Minibinder design against a bacterial type-4 uracil-DNA glycosylase

The target is a bacterial type-4 uracil-DNA glycosylase, a repair enzyme that removes uracil from DNA. The site is a mostly helical surface that mixes hydrophobic side chains with charged ones, most of them basic. All effects on binding described here, like the structures behind them, are computed and have not been measured.

Target sequence: MCGLCENRRNVVFGSGNPDADLMFIGEAPGAEEDRTGLPFVGAAGALLTRMIEAIGFQRDEVYIANVIKCRPPGNRDPKPEEVGTCKPFLERQIEYIQPVAICALGLFAARTLLGTDEPMGSLRGRLFSYRGIHLIPTYHPAALLRNRHWKRPAWEDLQLLRRVYDNADC

Starting binder, 86 residues: QSEEEIYKKALQFFYVLAFMYGDDSTRYLDKDNNIFYFDIEYDGNDLKFSFNAKTKRLEYVPAEPDDEDLIDIDEDVIEIYYYVFQ

Folding the sequences together gives this model.
């Protein structure tokens, strides 16, 4: 477990269907997630629920997780050593669930999974592969709450995610 | 198609609108008349929709032919409608 977990009482491991075809992977728990032990339960989480429902899934049909499992102090960005310690847990979740596709929510999650330093504007709207699993990066729901003009591009990314899912179930 | 499937698609349609345009949104199902009402507040404007689950007819209330703001939304509504009900 990373050093963040030594300082917090609630590990936010993930939630949803352990046999899901879709995984949504964000950055790290916030205050509400730390308090409840569940990922994406604040305002950004409510928007994520609407995003999932917009492409025809219920929240409990997918799996939701973060790269970092414990809330960083003051919601600061996770440090590289914290990522290196926590990333193996995420990798085991992905191996266990074996999703058809991953939606990487926000730049931190996208860069962590893809091993790139490109900006989100260069990454979103494209189909990548993570260890043989389809991966589609899009804006983090918290960023969409702050920047409503990014909602249309995010909707396009969600449609791409749905098409990838639909084409995989031949 | 089944009544349940039509209601699920009507909900999906409104979830897309609520994601895209909903500063505030509410919904109401009139079970007796099979009409789904959906109110969206967007950028200070009230957008009122009704969807008849039997006829699959979508109406904007109050929609006006000369309202340029509502005209700008029509293409997105049409696109989303086809995406959901395809």
């Amino acid at each position: 477990m990373c050093g963040l977990c030594e300082n917090r009482r609630n590990v936010v491991f993930g939630s949803g269907n352990p046999d899901a075809d879709l995984m949504f992977i964000g950055e790290a728990p916030g205050a509400e997630e730390d308090r409840t032990g569940l990922p994406f339960v604040g305002a950004a989480g409510a928007l994520l629920t609407r995003m999932i429902e917009a492409i025809g899934f219920q929240r409990d049909e997918v799996y939701i997780a973060n790269v970092i499992k414990c809330r960083p102090p003051g919601n600061r960005d996770p440090k590289p050593e914290e990522v290196g310690t926590c990333k193996p847990f995420l990798e085991r979740q992905i191996e266990y669930i074996q999703p058809v596709a991953i939606c990487a929510l926000g730049l931190f999650a996208a860069r962590t999974l893809l091993g790139t330093d490109e900006p989100m504007g260069s990454l979103r709207g494209r189909l990548f592969s993570y260890r043989g699993i389809h991966l589609i990066p899009t804006y983090h729901p918290a960023a969409l709450l702050r920047n409503r003009h990014w909602k249309r591009p995010a909707w396009e990314d969600l449609q791409l995610l749905r098409r990838v899912y639909d084409n995989a179930d031949c | 198609q089944s009544e349940e499937e039509i209601y699920k698609k009507a909900l999906q349609f409104f979830y897309v609108l609520a994601f895209m345009y909903g500063d505030d949104s509410t919904r109401y199902l009139d079970k007796d008349n099979n009409i789904f009402y959906f109110d969206i507040e967007y950028d200070g404007n009230d957008l009122k929709f009704s969807f008849n689950a039997k006829t699959k007819r979508l109406e904007y209330v109050p929609a006006e032919p000369d309202d340029e703001d509502l005209i700008d939304i029509d293409e997105d509504v049409i696109e989303i409608y086809y995406y959901v009900f395809q």

The starting binder is the first baseline, and a mutant that improves on the baseline replaces it. Mutations are always in the binder, and target residues are labelled as such.

The first mutant changes Q to A at position 12, F to M at 19 and D to N at 76. In the first helix, Q12 hydrogen-bonds to the backbone of target A54, and F19 nestles among target L47, M51, L144, K151 and W155. In the second, D76 forms a salt bridge with target R152. Predicted binding is far weaker. A12 loses its contact, M19 trades some hydrophobic neighbors for others, and N76 offers only a hydrogen bond. Any of these could be costly.

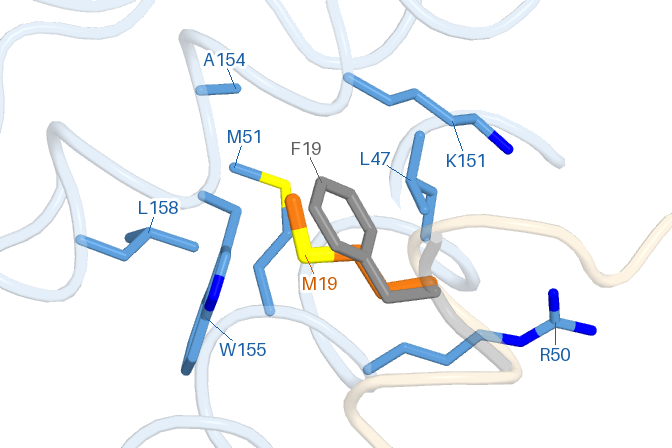
F to M at position 19 (old side chain gray, new orange), with target residues including M51, W155 and L158 in blue. Dashes in these pictures mark polar contacts in a single prediction; the text follows the consensus of the predictions, so the two can differ.

Next come F to L at position 19, E to H at 79 and I to R at 80. F19 occupies the hydrophobic patch, while in the second helix E79 pairs with target R152 and I80 grazes target W155. Computed binding drops sharply. The binder cannot be placed reliably, so its contacts are unknown. Shrinking F19 and adding positive charge near a basic site are both plausible causes.

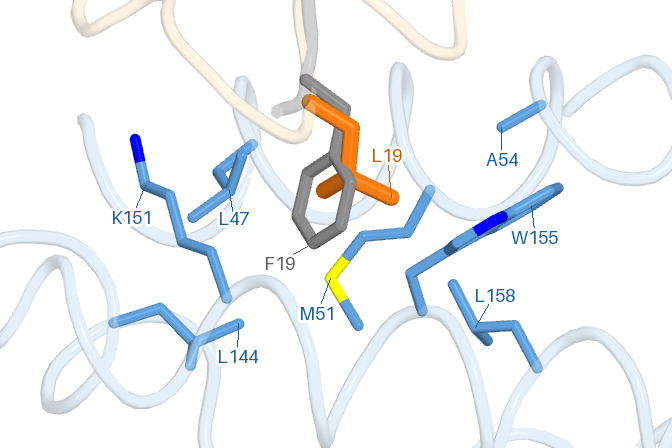
F to L at position 19, with target L47, M51, L144 and W155.

Q to R at position 12 is combined with M to W at 20. Q12 bonds to the backbone of target A54, and M20, in the same helix, lies against target R152 and W155. The predicted effect is strongly negative. No dependable bound arrangement emerges, perhaps because one or both larger side chains fit poorly.

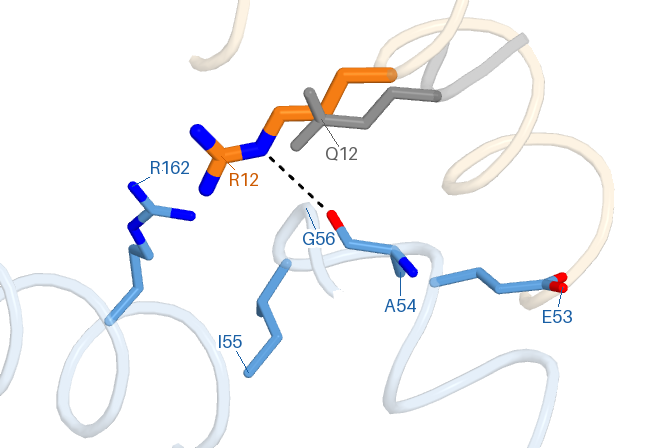
Q to R at position 12, with target E53, A54 and G56.

Another mutant changes D to A at position 23 and Y to R at 83. D23, on the first strand, pairs with target R148, and Y83, in the second helix, rests on target W155 and Q159. Computed binding goes down. A23 only brushes target R50, while R83 hydrogen-bonds to target Q159 but leaves target W155. The lost salt bridge and aromatic packing may both matter.

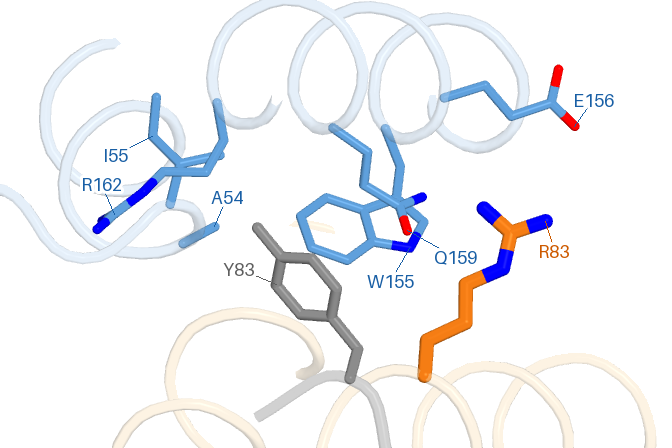
Y to R at position 83, with target W155, Q159 and R162.

Y to W at position 83 alone replaces the same ring on target W155 and Q159. Predicted binding is stronger, and W83 enters the baseline. It keeps both contacts and adds target I55 and R162, so the broader ring probably helps by covering more surface.

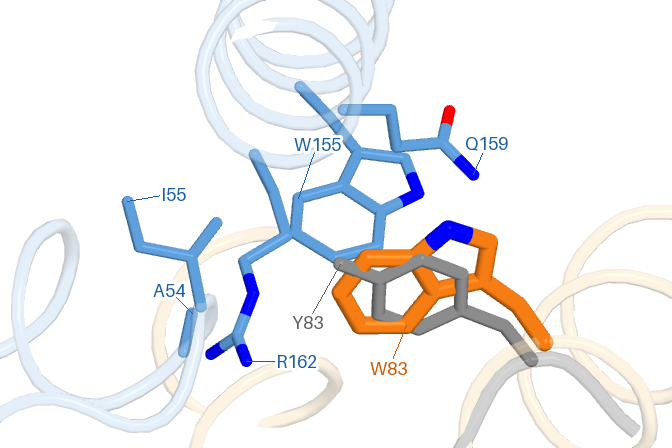
Y to W at position 83, with target I55, W155, Q159 and R162.

The next mutant has Y to R at position 15, G to F at 22 and Y to R at 42. Y15 in the first helix touches target E53, the loop backbone of G22 bonds to target R50, and Y42 on the second strand meets target R148. The combination is predicted to impair binding. Positions 15 and 22 keep their contacts and F19 gains one with target R50, but R42 disengages, possibly repelled by target R148.

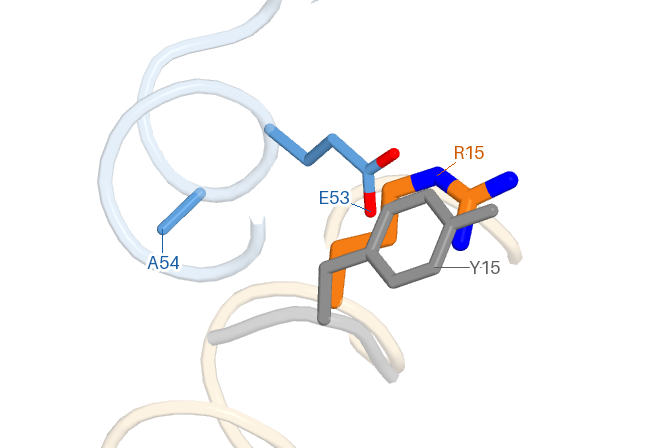
Y to R at position 15, with target E53 and A54.

M to I at position 20 comes with D to E at both 43 and 76. M20 contacts target R152 and W155, loop residue D43 skims target R148, and D76 pairs with target R152. Computed binding is essentially unchanged, and the baseline stays. E43 makes no lasting contact, but I20 and E76 keep the old partners, which may explain the tolerance.

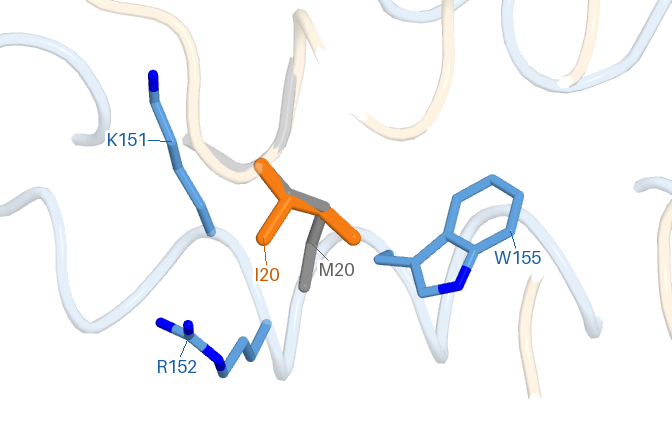
M to I at position 20, with target K151, R152 and W155.

Y to W at position 15, F to Y at 19 and E to D at 79 are tried together. Y15 touches target E53, F19 sits in the hydrophobic patch, now including target L158, and E79 has no stable contact in this baseline. The predicted effect is negative. W15 adds target R50 and D79 pairs with target R152, but Y19 loses target L144 and L158. Its hydroxyl may suit the patch poorly, despite a new hydrogen bond to the backbone of target K151.

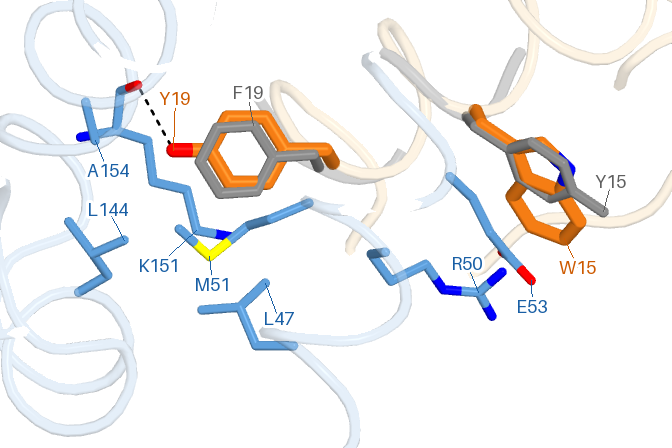
F to Y at position 19 and Y to W at 15, with target L47, R50, M51, E53 and K151.

A single mutation, M to A at position 20, shortens the side chain lying on target R152 and W155. Predicted binding is much weaker. There is no trustworthy model of the complex to inspect, but a methyl group is probably too small to supply the packing needed here.

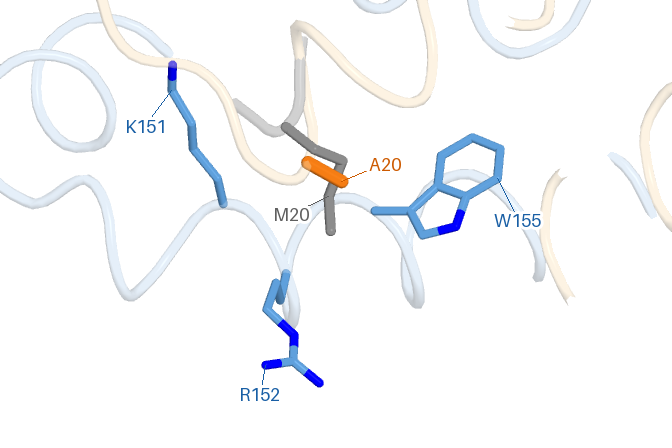
M to A at position 20, with target K151, R152 and W155.

M to N at position 20 accompanies Y to I at 42 and I to L at 80. M20 covers target R152 and W155, Y42 meets target R148, and I80 just reaches target W155. Computed binding falls. L80 settles against target W155, but N20 loses target R152, and both I42 and the unchanged D23 lose target R148. Those losses likely outweigh the gain.

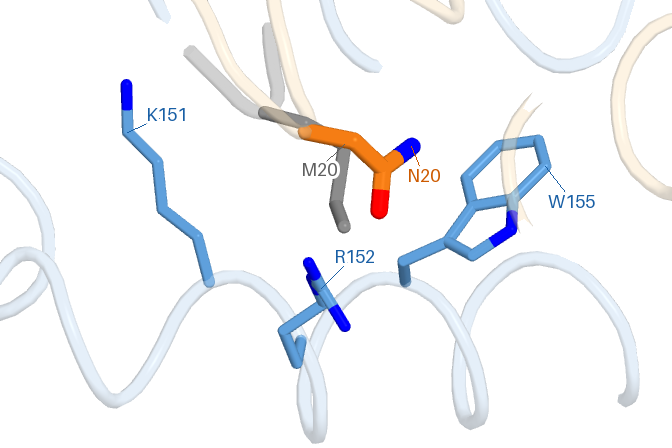
M to N at position 20, with target K151, R152 and W155.

Y to S at position 15 is paired with N to K at 34. Y15 leans on target E53, while N34 on the second strand has no regular partner. The predicted effect is positive, and both mutations are kept. S15 hydrogen-bonds to target E53, and K34 stays out of contact. Q12, F19 and M20 gain packing with target A54, R50 and K151 respectively, though F19 loses target L158. The small serine may let the helix seat better, but its effect is not isolated.

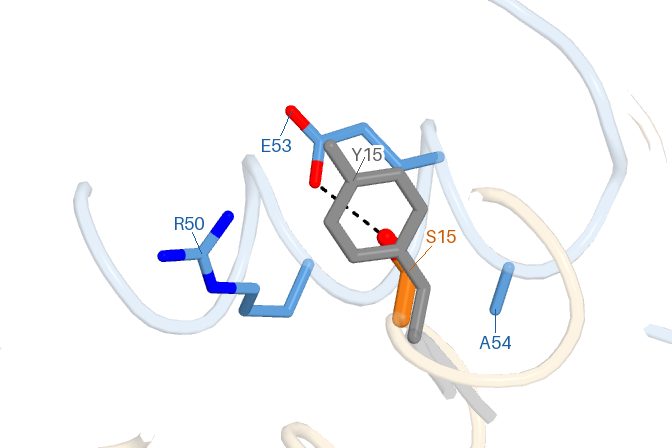
Y to S at position 15, with target R50, E53 and A54.

W to H at position 83 alters the ring spanning target I55, W155, Q159 and R162. Computed binding goes down steeply. H83 retains only target W155, suggesting that a small, polar ring cannot cover this surface.

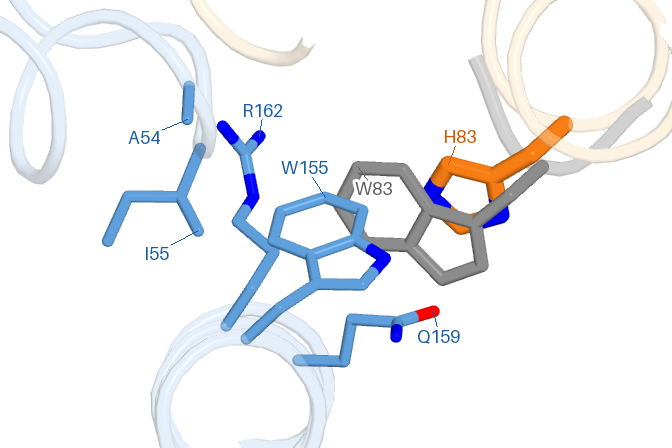
W to H at position 83, with target I55, W155, Q159 and R162.

Y to D at position 42 replaces a residue that only grazes target R148 in this baseline. This is predicted to impair binding. D42 forms no salt bridge or other lasting contact, and F19 loses target R50. The ring may help position the binder, though its faint contact explains little.

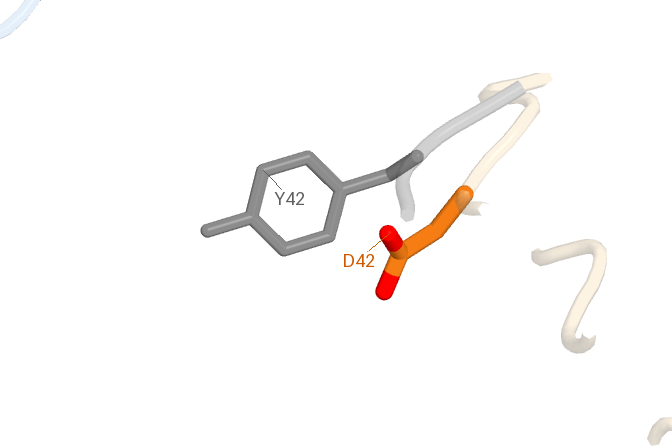
Y to D at position 42, with the old binder overlaid on the new pose and no target residue near enough to draw.

E to W at position 79 removes an acid currently paired with target R152. Predicted binding weakens. W79 merely brushes target Q159, and target R50 loses both its contact with F19 and its closeness to the like-charged binder residue R27. The missing salt bridge is the likeliest cause.

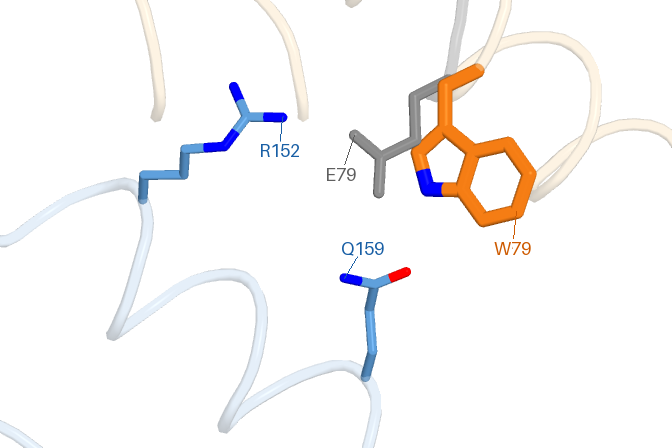
E to W at position 79, with target R152 and Q159.

Another mutant combines F to Y at position 14, Y to N at 60 and D to E at 76. Neither F14 in the first helix nor Y60 on the fourth strand steadily touches the target, whereas D76 pairs with target R152. The predicted effect is negative. Y14 skims target R50, N60 remains out of contact, and E76 keeps the salt bridge. These contacts do not explain the decline, which might arise within the binder's fold.

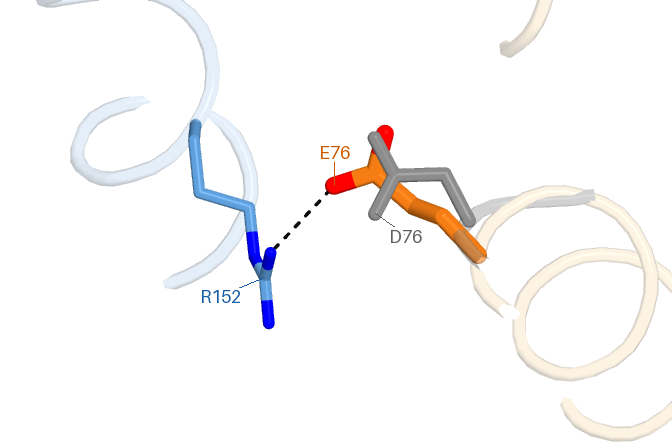
D to E at position 76, with target R152.

V to A at position 16 comes with D to E at 76 and V to I at 77. V16 in the first helix faces target A54 and W155, D76 pairs with target R152, and V77 has no consistent contact. Computed binding goes up, and all three are kept. A16 retains both partners, E76 adds packing to its salt bridge, I77 stays off the interface, and F19 regains target L158. Since E76 also appeared in mutants that brought no gain, a better fit around A16 is plausible but unproven.

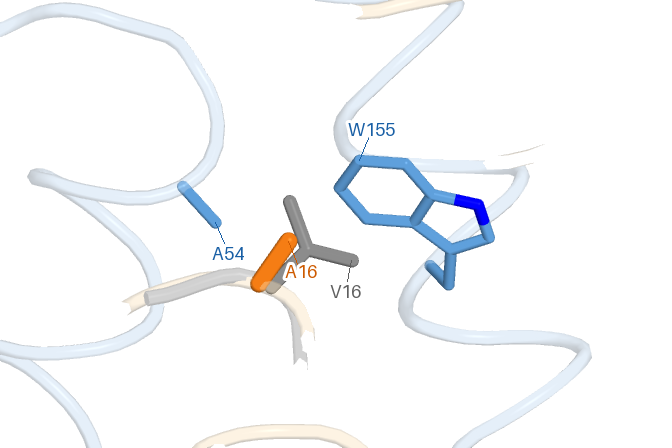
V to A at position 16, with target A54 and W155.

This mutant is the best design overall, with far stronger predicted binding than the start and a confidently modelled interface. It carries S15, A16, K34, E76, I77 and W83.

Final sequence: QSEEEIYKKALQFFSALAFMYGDDSTRYLDKDNKIFYFDIEYDGNDLKFSFNAKTKRLEYVPAEPDDEDLIDIDEEIIEIYYWVFQ

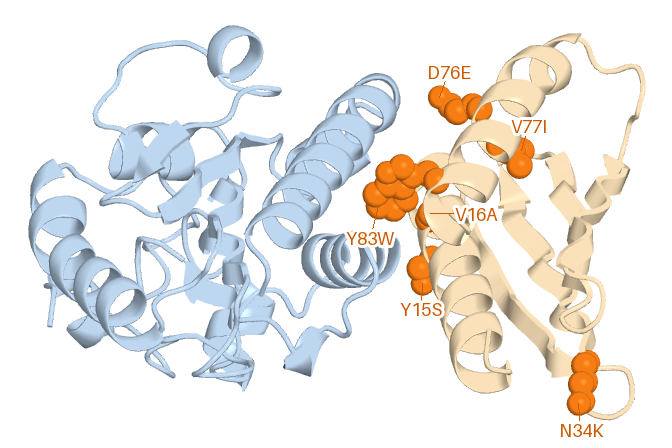
The final complex, with the target pale blue, the binder pale orange and side chains that differ from the start as orange spheres.

The predictions favor a hydrophobic center around target W155: phenylalanine at binder position 19, a sizeable nonpolar residue such as methionine or isoleucine at 20, and tryptophan at 83, supported by I80. Around it they favor acids at 76 and 79 for target R152, and D23 with Y42 for target R148. Near target E53 and A54, they favor hydrogen bonds from Q12 and S15 and a small residue at 16.

Single mutations support the preferences at 20, 42, 79 and 83, while the rest are inferred from combinations and contacts. The predictions argue against alanine at 20, aspartate at 42, tryptophan at 79 and histidine at 83. Less directly, they discourage replacing F19 or adding arginines that face this basic site.